# Reshaping a minibinder against a hemerythrin-like domain

Target, a hemerythrin-like domain-containing protein from Polyporaceae: MSLDIIEILKTDEDNIHDLYIRWKAAQTTDKIAIGNTLMREMFVHGDAKSISVYNSFEYNLGLKKDADMNRKVHDQIKQYILEADRAQPGSQEYDSAIKRAVDIFLQHSQAEDQQLRQAEKKLSVEESDKLARAFLKARRNASTNQLSPKKEFVSVKTPLPQV

Starting binder, a 90-residue helical minibinder: MSKQIEKIKELIEKIKKALEKGDNVALEFFKMKLAHILNSKLQVKKTEEFKKLMEDALEFLEEEEKEAKEIELKQIIEELMKELEQIKAD

The two are predicted to dock like this:
Amino acid sequence: MSLDIIEILKTDEDNIHDLYIRWKAAQTTDKIAIGNTLMREMFVHGDAKSISVYNSFEYNLGLKKDADMNRKVHDQIKQYILEADRAQPGSQEYDSAIKRAVDIFLQHSQAEDQQLRQAEKKLSVEESDKLARAFLKARRNASTNQLSPKKEFVSVKTPLPQV
Amino acid sequence: MSKQIEKIKELIEKIKKALEKGDNVALEFFKMKLAHILNSKLQVKKTEEFKKLMEDALEFLEEEEKEAKEIELKQIIEELMKELEQIKAD
């Protein structure tokens, strides 16, 4: 069965958007677990793209300028995630850093969609499937060693709050 | 509404095929998609057809060999069924 890289990226990005909606609505205790999950998911999504999608842009598709720009945007997102990681949950610094990271993430994902559709036109079904699988493997194997250890998360796959 | 039920049915069939083929990468993605349906505050109207579809999927997963391999998928489907039961019939 063939996987579609655009569909996979959109599914991941939609889950991050849903986590943000939950984060904004959450009470203080639940907000910590959702925020930790948001930080992790944005962090791993960017790293997975960098070694899969953006490597393909750079080395296989002649799109090095796009790859370089997209990596810089994810570096910027990471800096706000690290700022939130250093801040006290519930503080204004924490809330502002999370909001800023998500705003840039969502704006970037929307702007990137046109690049991805143009890149996909240069890919066979088999090449698109391989790229999708490379992204999923990179996502699974991504490290969050740059973040402080966290104990509280919510399920990305089942976003229902803990009772 | 039949469109969303049809999407879920197609997704379950893809999950079954990925399990049979041992395609763990595709299986992980299809589990993500099923979880996203739960995240979007399920818009599927309660129907006996949809409930039966979920029950059949759970029975399939309760076979010894499949249950041992896919406890996470079983948990996702059980949570979906719990959500449907909490929605009272109007």
């Amino acid at each position: 069965m063939s996987l579609d890289i655009i569909e996979i990226l959109k599914t991941d990005e939609d889950n991050i958007h849903d986590l943000y909606i939950r984060w904004k609505a959450a009470q203080t205790t639940d907000k910590i677990a959702i925020g930790n999950t948001l930080m992790r998911e944005m962090f791993v999504h960017g790293d997975a793209k960098s070694i899969s999608v953006y490597n393909s842009f750079e080395y296989n598709l002649g799109l090095k300028k796009d790859a370089d720009m997209n990596r810089k945007v994810h570096d910027q997102i990471k800096q706000y995630i690290l700022e939130a990681d250093r801040a006290q949950p519930g503080s204004q610094e924490y809330d502002s850093a999370i909001k800023r990271a998500v705003d840039i993430f969502l704006q970037h994902s929307q702007a990137e969609d046109q690049q991805l559709r143009q890149a996909e036109k240069k890919l066979s079904v088999e090449e698109s499937d391989k790229l999708a699988r490379a992204f999923l493997k990179a996502r699974r194997n991504a490290s969050t060693n740059q973040l402080s250890p966290k104990k509280e998360f919510v399920s990305v796959k089942t976003p229902l709050p803990q009772v | 509404m039949s469109k969303q039920i049809e999407k879920i049915k197609e997704l379950i069939e893809k999950i079954k095929k990925a399990l049979e083929k041992g395609d763990n990468v595709a299986l992980e993605f299809f589990k993500m998609k099923l979880a996203h349906i739960l995240n979007s505050k399920l818009q599927v109207k309660k129907t006996e057809e949809f409930k039966k579809l979920m029950e059949d999927a759970l029975e399939f997963l309760e076979e010894e060999e499949k249950e041992a391999k896919e406890i996470e998928l079983k948990q996702i489907i059980e949570e979906l069924m719990k959500e449907l039961e909490q929605i009272k019939a109007d």

The site took in the target's N-terminal end (M1, L3), a helical stretch from E7 to N15, a second helix carrying R133, L136 and R140, and part of the C-terminal tail. The binder met it mainly through helix 2, with helices 1 and 4 at the edges. All structures and effects on binding here were computed from a model's assessment of the interface, and none was measured.

## Helix 2 and the target's N-terminal end

In round 1, with K14T/E28Q/F29N/M32Q in place, the binder was predicted to underperform the starting design. Binder E28 had formed a salt bridge with target R140, and F29 had rested against target E7, I8 and T11, while binder K14 and M32 only grazed the target. The variant could not be placed reliably. Losing a charge pair and an aromatic ring could each have mattered, but their effects could not be separated.

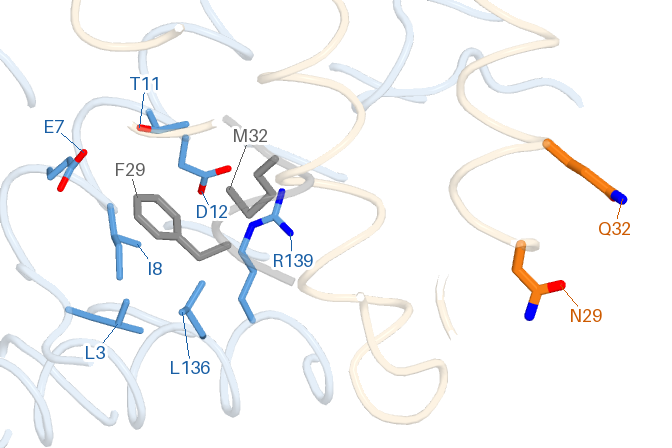
F29N and M32Q near target E7, I8, T11, D12 and R139, with old side chains gray, new ones orange and target residues blue. These views use one predicted model apiece and draw its polar contacts as dashes; a bond that most other predictions lack is treated as absent in the text.

Under K17E/S40A/E72Q/K82Q, in round 2, predicted binding was better. Binder position 17 lay against target M1 as either lysine or glutamate. Binder S40 had brushed target D18, whereas alanine made no lasting contact, and neither helix 4 position did before or after. The pose shifted, but the contacts did not explain the gain. All four changes were carried forward.

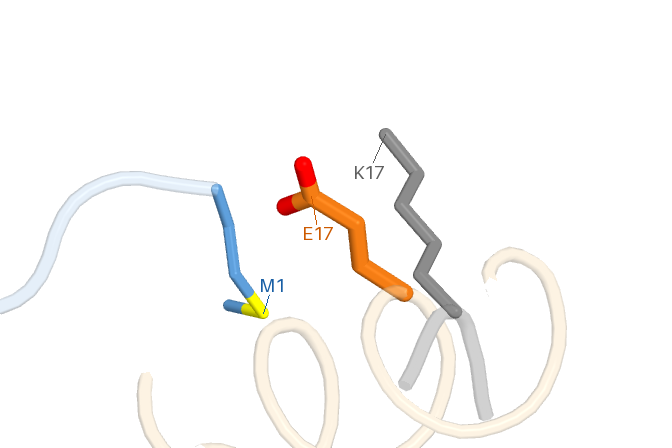
K17E beside target M1.

Round 3's variant, K21F, showed a predicted loss in affinity against the best design so far. Binder K21, in helix 1, had only skimmed target M1. An aromatic ring can pack well against methionine, yet no dependable pose emerged, and the lysine stayed.

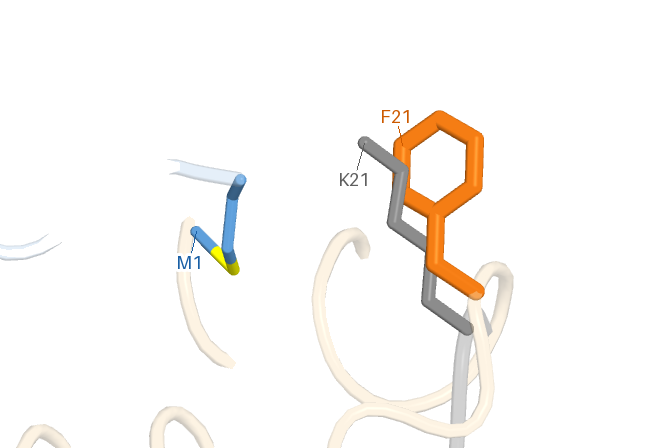
K21F beside target M1.

With K21T/N39D in place in round 4, the binder was expected to fall behind the best design so far, and its placement was uncertain. Binder N39, in helix 2, had no persistent contact at this stage. Both replacements of binder K21 removed a positive charge, which may have mattered, though here the new aspartate could also have been responsible.

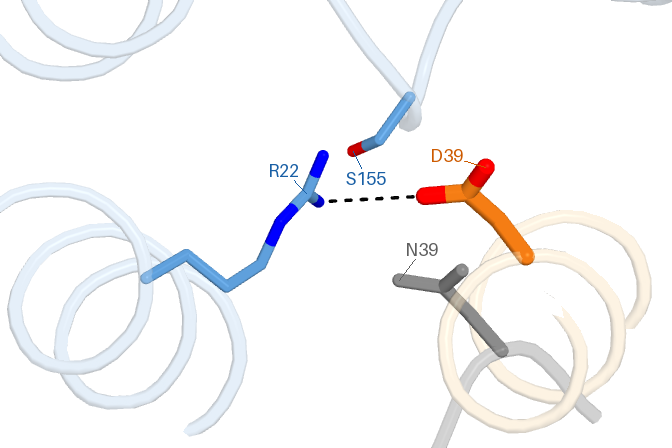
N39D near target R22 and S155.

Under F29R, in round 5, modelled binding was far worse. Binder F29 had covered target I8 and the neighbouring E7 and T11, and with arginine the model found no convincing arrangement. Although arginine could in principle pair with target E7, this lone change suggested that the patch needed a nonpolar surface more than a complementary charge.

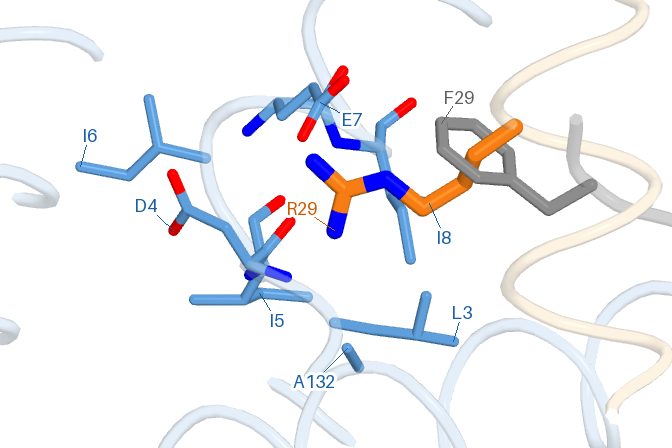
F29R near target L3, D4, E7 and I8.

## The loops and the edges of the interface

Round 6's variant, D23S/N39R/F60W/E64K, gave a large predicted loss in affinity and no reliable pose. Of these binder residues, only D23, in the loop before helix 2, had a stable contact: a salt bridge with target R133. Serine cannot supply that charge, a plausible cost, but the other changes may have contributed.

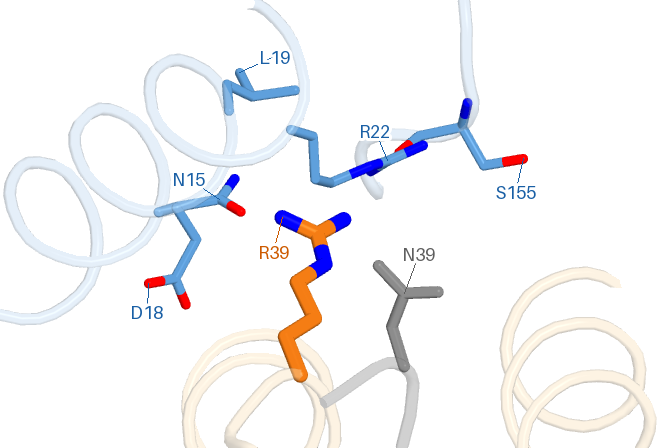
N39R near target N15, D18, L19, R22 and S155.

With E70D/Q72E in place in round 7, the binder was predicted to outperform the best design so far by a wide margin. Binder position 70, in a loop, stayed out of regular contact, while the restored E72 in helix 4 came just within reach of target R140. The pose shifted: binder E28 gained packing and a salt bridge with R140, and V25 settled against target R133. Binder K14 left target M1, and A26 and F30 left target L3.

Better engagement of the arginines probably outweighed those losses. Neither change was tried alone, and both were kept.

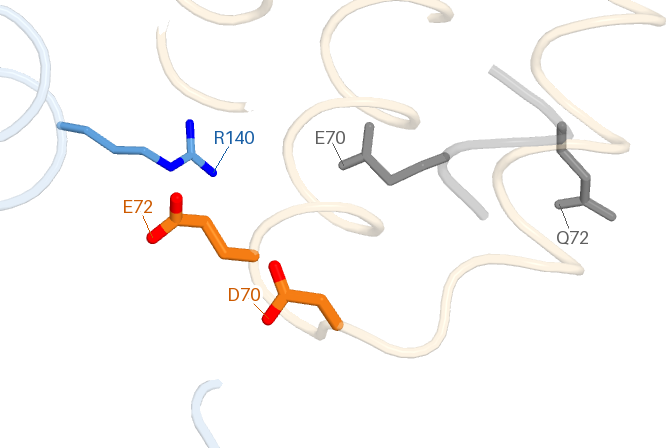
Q72E and E70D, with target R140.

Under H36E, in round 8, computed binding was better. Binder H36, in helix 2, had lain against target D14 and N15. Glutamate preserved the backbone hydrogen bond to N15 but put a negative charge near D14, which is normally unfavorable, and binder K33 lost its salt bridge to target E7. However, binder N39 gained a hydrogen bond to target N15, and E83 came to rest on target V156. The benefit may therefore have been indirect. This became the best design so far.

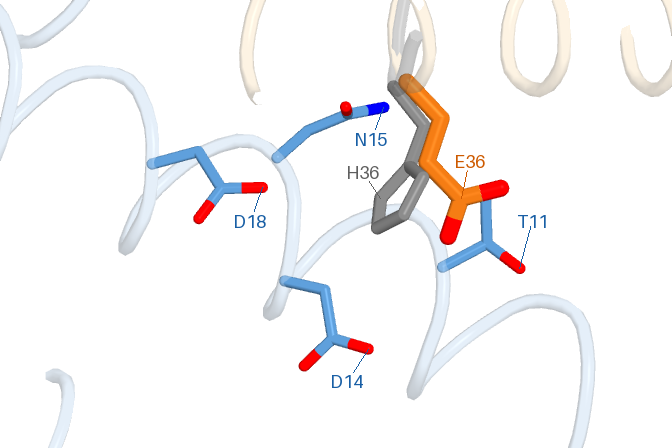
H36E near target T11, D14, N15 and D18.

Variant A26P/L38D, in round 9, brought a large drop in predicted affinity and could not be positioned with confidence. Binder A26 had touched target M1, and L38 had leaned on target S155. Proline lacks a backbone NH and can distort a helix, while aspartate replaces a greasy side chain with a short, charged one. Either could have disturbed helix 2.

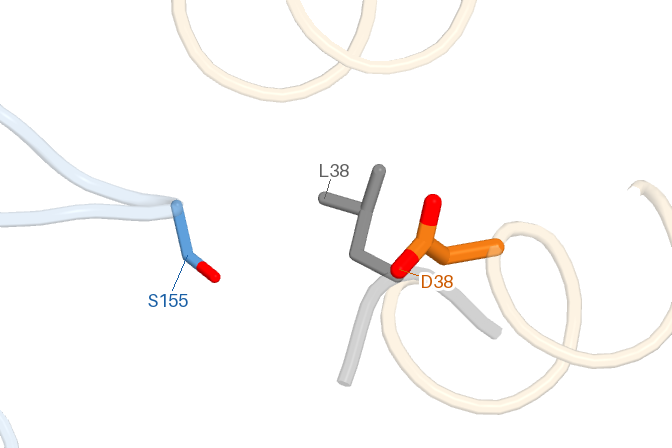
L38D beside target S155.

## The arginines and the target's C-terminal tail

With A18G/V25T/F29Y/E79N in place in round 10, the binder was predicted to trail the best design so far badly. Binder position 18 still only grazed target M1. Binder V25 had nestled against target R133, L136 and K137, but in a shifted pose threonine met target V163 and hydrogen-bonded to the backbone of Q162. Binder Y29 kept target E7 and I8, exchanging T11 for L3 and P161.

Binder E79 had paired with target R140 and touched V156, and asparagine did neither. Binder E28 also lost its salt bridges to target R139 and R140. The new tail contacts apparently could not make up for leaving the arginine-bearing helix.

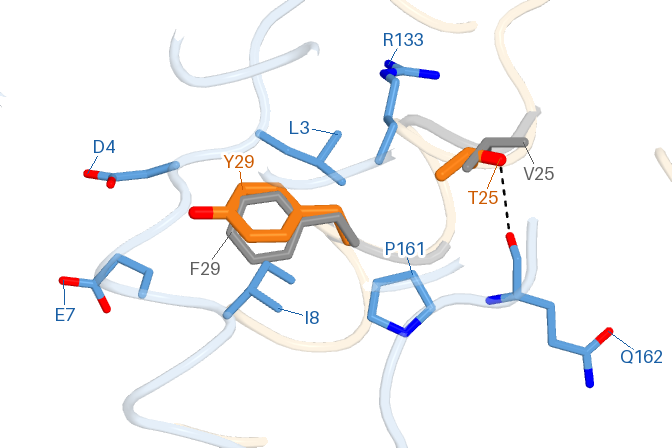
F29Y and V25T near target L3, E7, I8, R133, P161 and Q162.

Under K41R, in round 11, predicted binding was far worse. Binder K41, in the loop after helix 2, had lain along target R22, and arginine made no lasting contact. Binder N39 also lost its hydrogen bond to target S155, while E72 and E83 parted from target R140 and V156. The charge was unchanged, so the bulkier guanidinium group may have fitted poorly here.

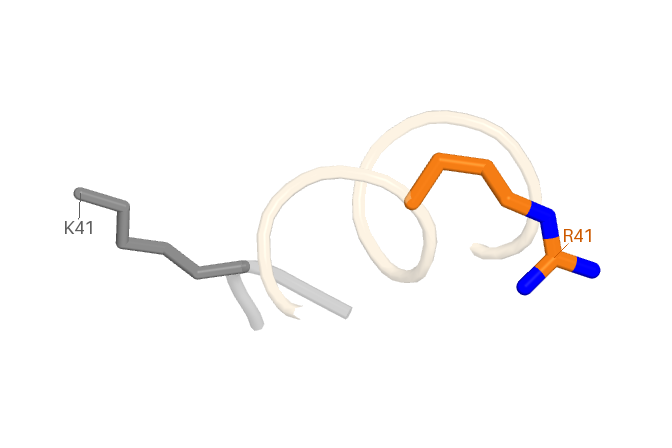
K41R, with no target residue near enough to be drawn.

Round 12's variant, N39S/E83K, showed a large computed loss in affinity. By now binder N39 was hydrogen-bonded to target N15, R22 and S155 and rested on L19. The binder took a different pose, in which serine touched target V154 and bonded to its backbone. Binder K83 merely brushed target P159, where E83 had packed against V156. Serine was probably too short to link the target's helix and tail, though the charge reversal at 83 could also have hurt.

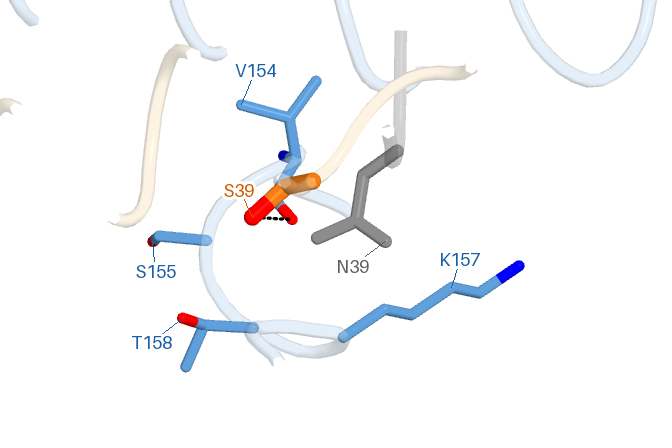
N39S near target V154, S155, K157 and T158.

With A26I/N39E in place in round 13, the binder was expected to fall well short of the best design so far, and no trustworthy pose was found. Isoleucine added bulk where binder A26 met target M1. Glutamate is longer than asparagine and, when charged, cannot donate a side-chain hydrogen bond, so it may have disrupted the network around binder position 39. Neither change was isolated.

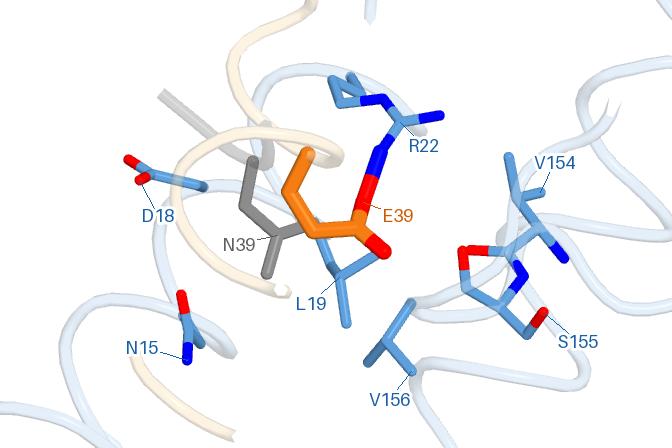
N39E near target N15, D18, L19, R22 and S155.

Under E28D/E36Q/I76V/Q86R, in round 14, modelled binding was much worse. Binder E28 had touched target L136 and paired with R139 and R140, I76 had packed against R140, and Q86 had bonded to the backbone of target S155. In the shifted pose, none of their replacements held a contact. Binder Q36 shed the like charge near target D14 and bonded to the backbone of target T11. Aspartate and valine keep the chemistry of the residues they replaced but are shorter, so reach may have mattered around R140.

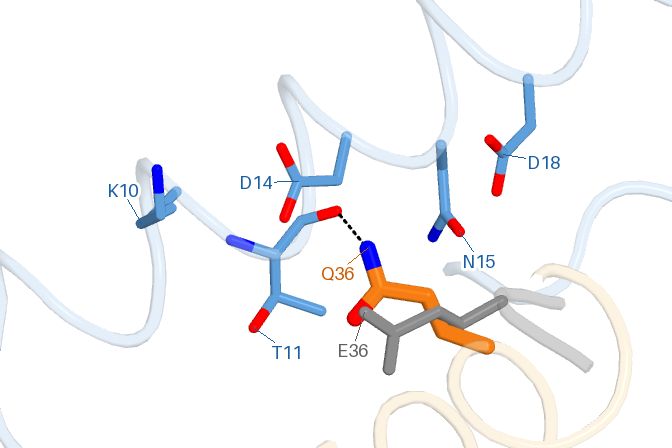
E36Q near target K10, T11, D14, N15 and D18.

Variant E28H/F29K/N39H/E83K, in round 15, produced a steep predicted loss in affinity, with no dependable placement. It removed the binder's acid facing target R139 and R140, its ring over target I8, its amide between target N15 and S155, and its glutamate beside target V156. With so much altered, no single cause could be assigned.

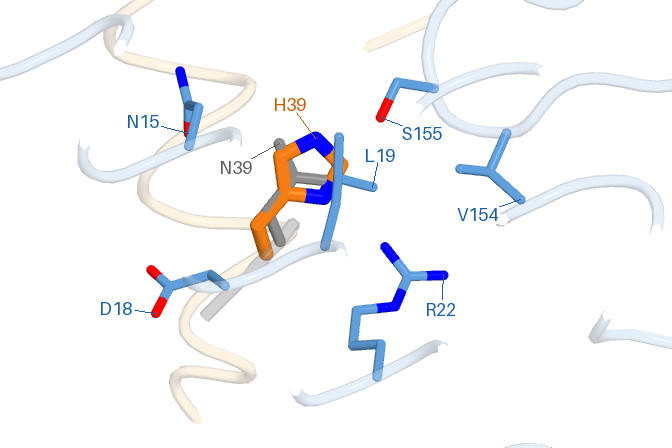
N39H near target N15, D18, L19, R22 and S155.

## The middle of helix 2

With M32D/E36Y in place in round 16, the binder was predicted to underperform the best design so far by a long way. Binder M32 had packed among target I8, T11, D12 and R139, with a backbone hydrogen bond to N15. Aspartate held no contact, and the binder adopted another pose. There binder Y36, no longer near target D14, touched target N15, T37, V154 and V156 and hydrogen-bonded to target R40 and E41. These new contacts did not appear to compensate for the original fit.

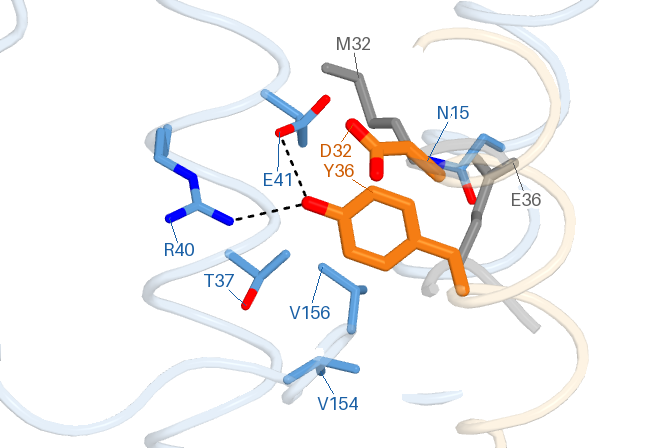
E36Y and M32D near target N15, T37, R40, E41, V154 and V156.

Under M32H, in round 17, predicted binding was worse. The pose again differed, with histidine hydrogen-bonding to target E41 and giving up the methionine's contacts. This lone change suggested that a flexible, nonpolar chain suited the space between target I8 and R139 better than a rigid, polar ring.

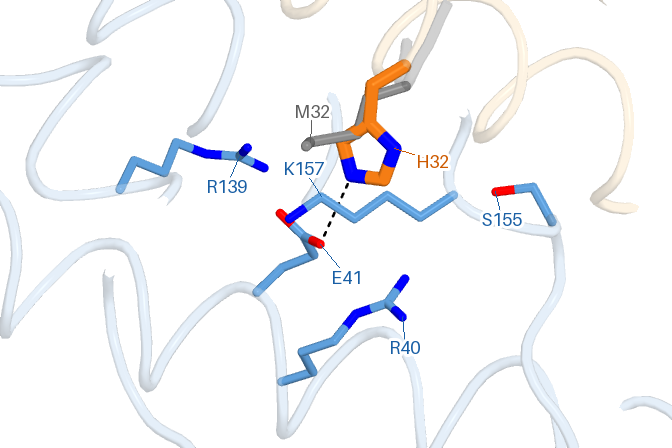
M32H near target R40, E41, R139, S155 and K157.

Round 18's variant, D23E/M32Y, showed a large loss in expected affinity and no well-defined pose. Glutamate kept the charge that binder D23 had offered target R133, but lengthened the side chain. Tyrosine put a bulky ring in place of binder M32. The result was consistent with a preference for methionine, although D23E may have shared the cost.

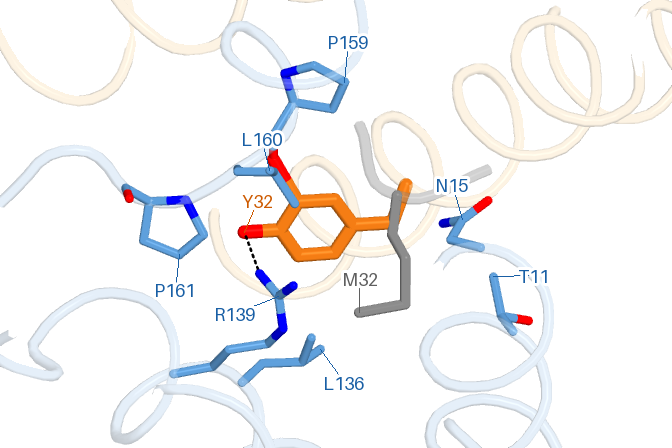
M32Y near target T11, N15, L136, R139 and P161.

## What this target wants from a binder

The best design overall came from round 8 and differed from the start by K17E/H36E/S40A/E70D/K82Q. It was predicted to bind far better than the starting design, with a confidently modelled interface.

Final binder: MSKQIEKIKELIEKIKEALEKGDNVALEFFKMKLAEILNAKLQVKKTEEFKKLMEDALEFLEEEEKEAKDIELKQIIEELMQELEQIKAD

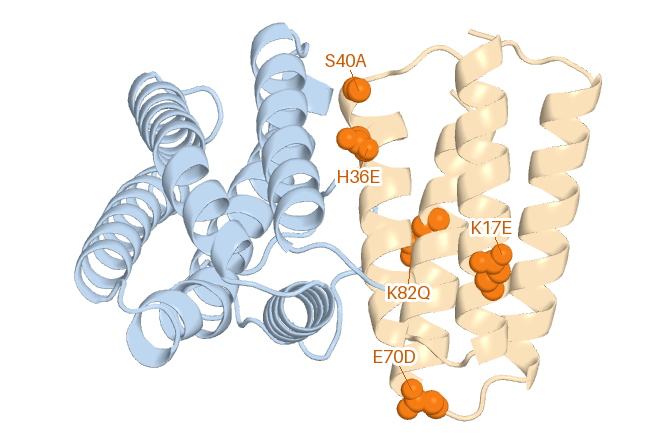
The whole final complex, with the target pale blue, the binder pale orange and side chains that differ from the start as orange spheres.

The predictions favored a nonpolar centre on binder helix 2: phenylalanine at 29 over target I8 and T11, and flexible methionine at 32 beside it. They also favored lysine over arginine at binder position 41, next to target R22, and glutamate over histidine at 36, despite the nearby target D14. These preferences rested on single changes.

Less directly, from grouped changes, the predictions favored acids facing the target's arginines, with binder D23 at R133, E28 at R139 and R140, and E72 and E79 near R140. Binder V25 and I76 added nonpolar packing on that same helix. A compact amide at binder position 39 linked target N15, R22 and S155, while helix 4 held the tail through Q82, E83 and Q86.

The changes to avoid, on these predictions, were a charged residue at binder position 29, polar or ring-shaped residues at 32, replacement of K21, and shorter or uncharged side chains in place of the acids facing target R140. Variants that traded the helical site for new contacts with the target's tail were predicted to bind less well.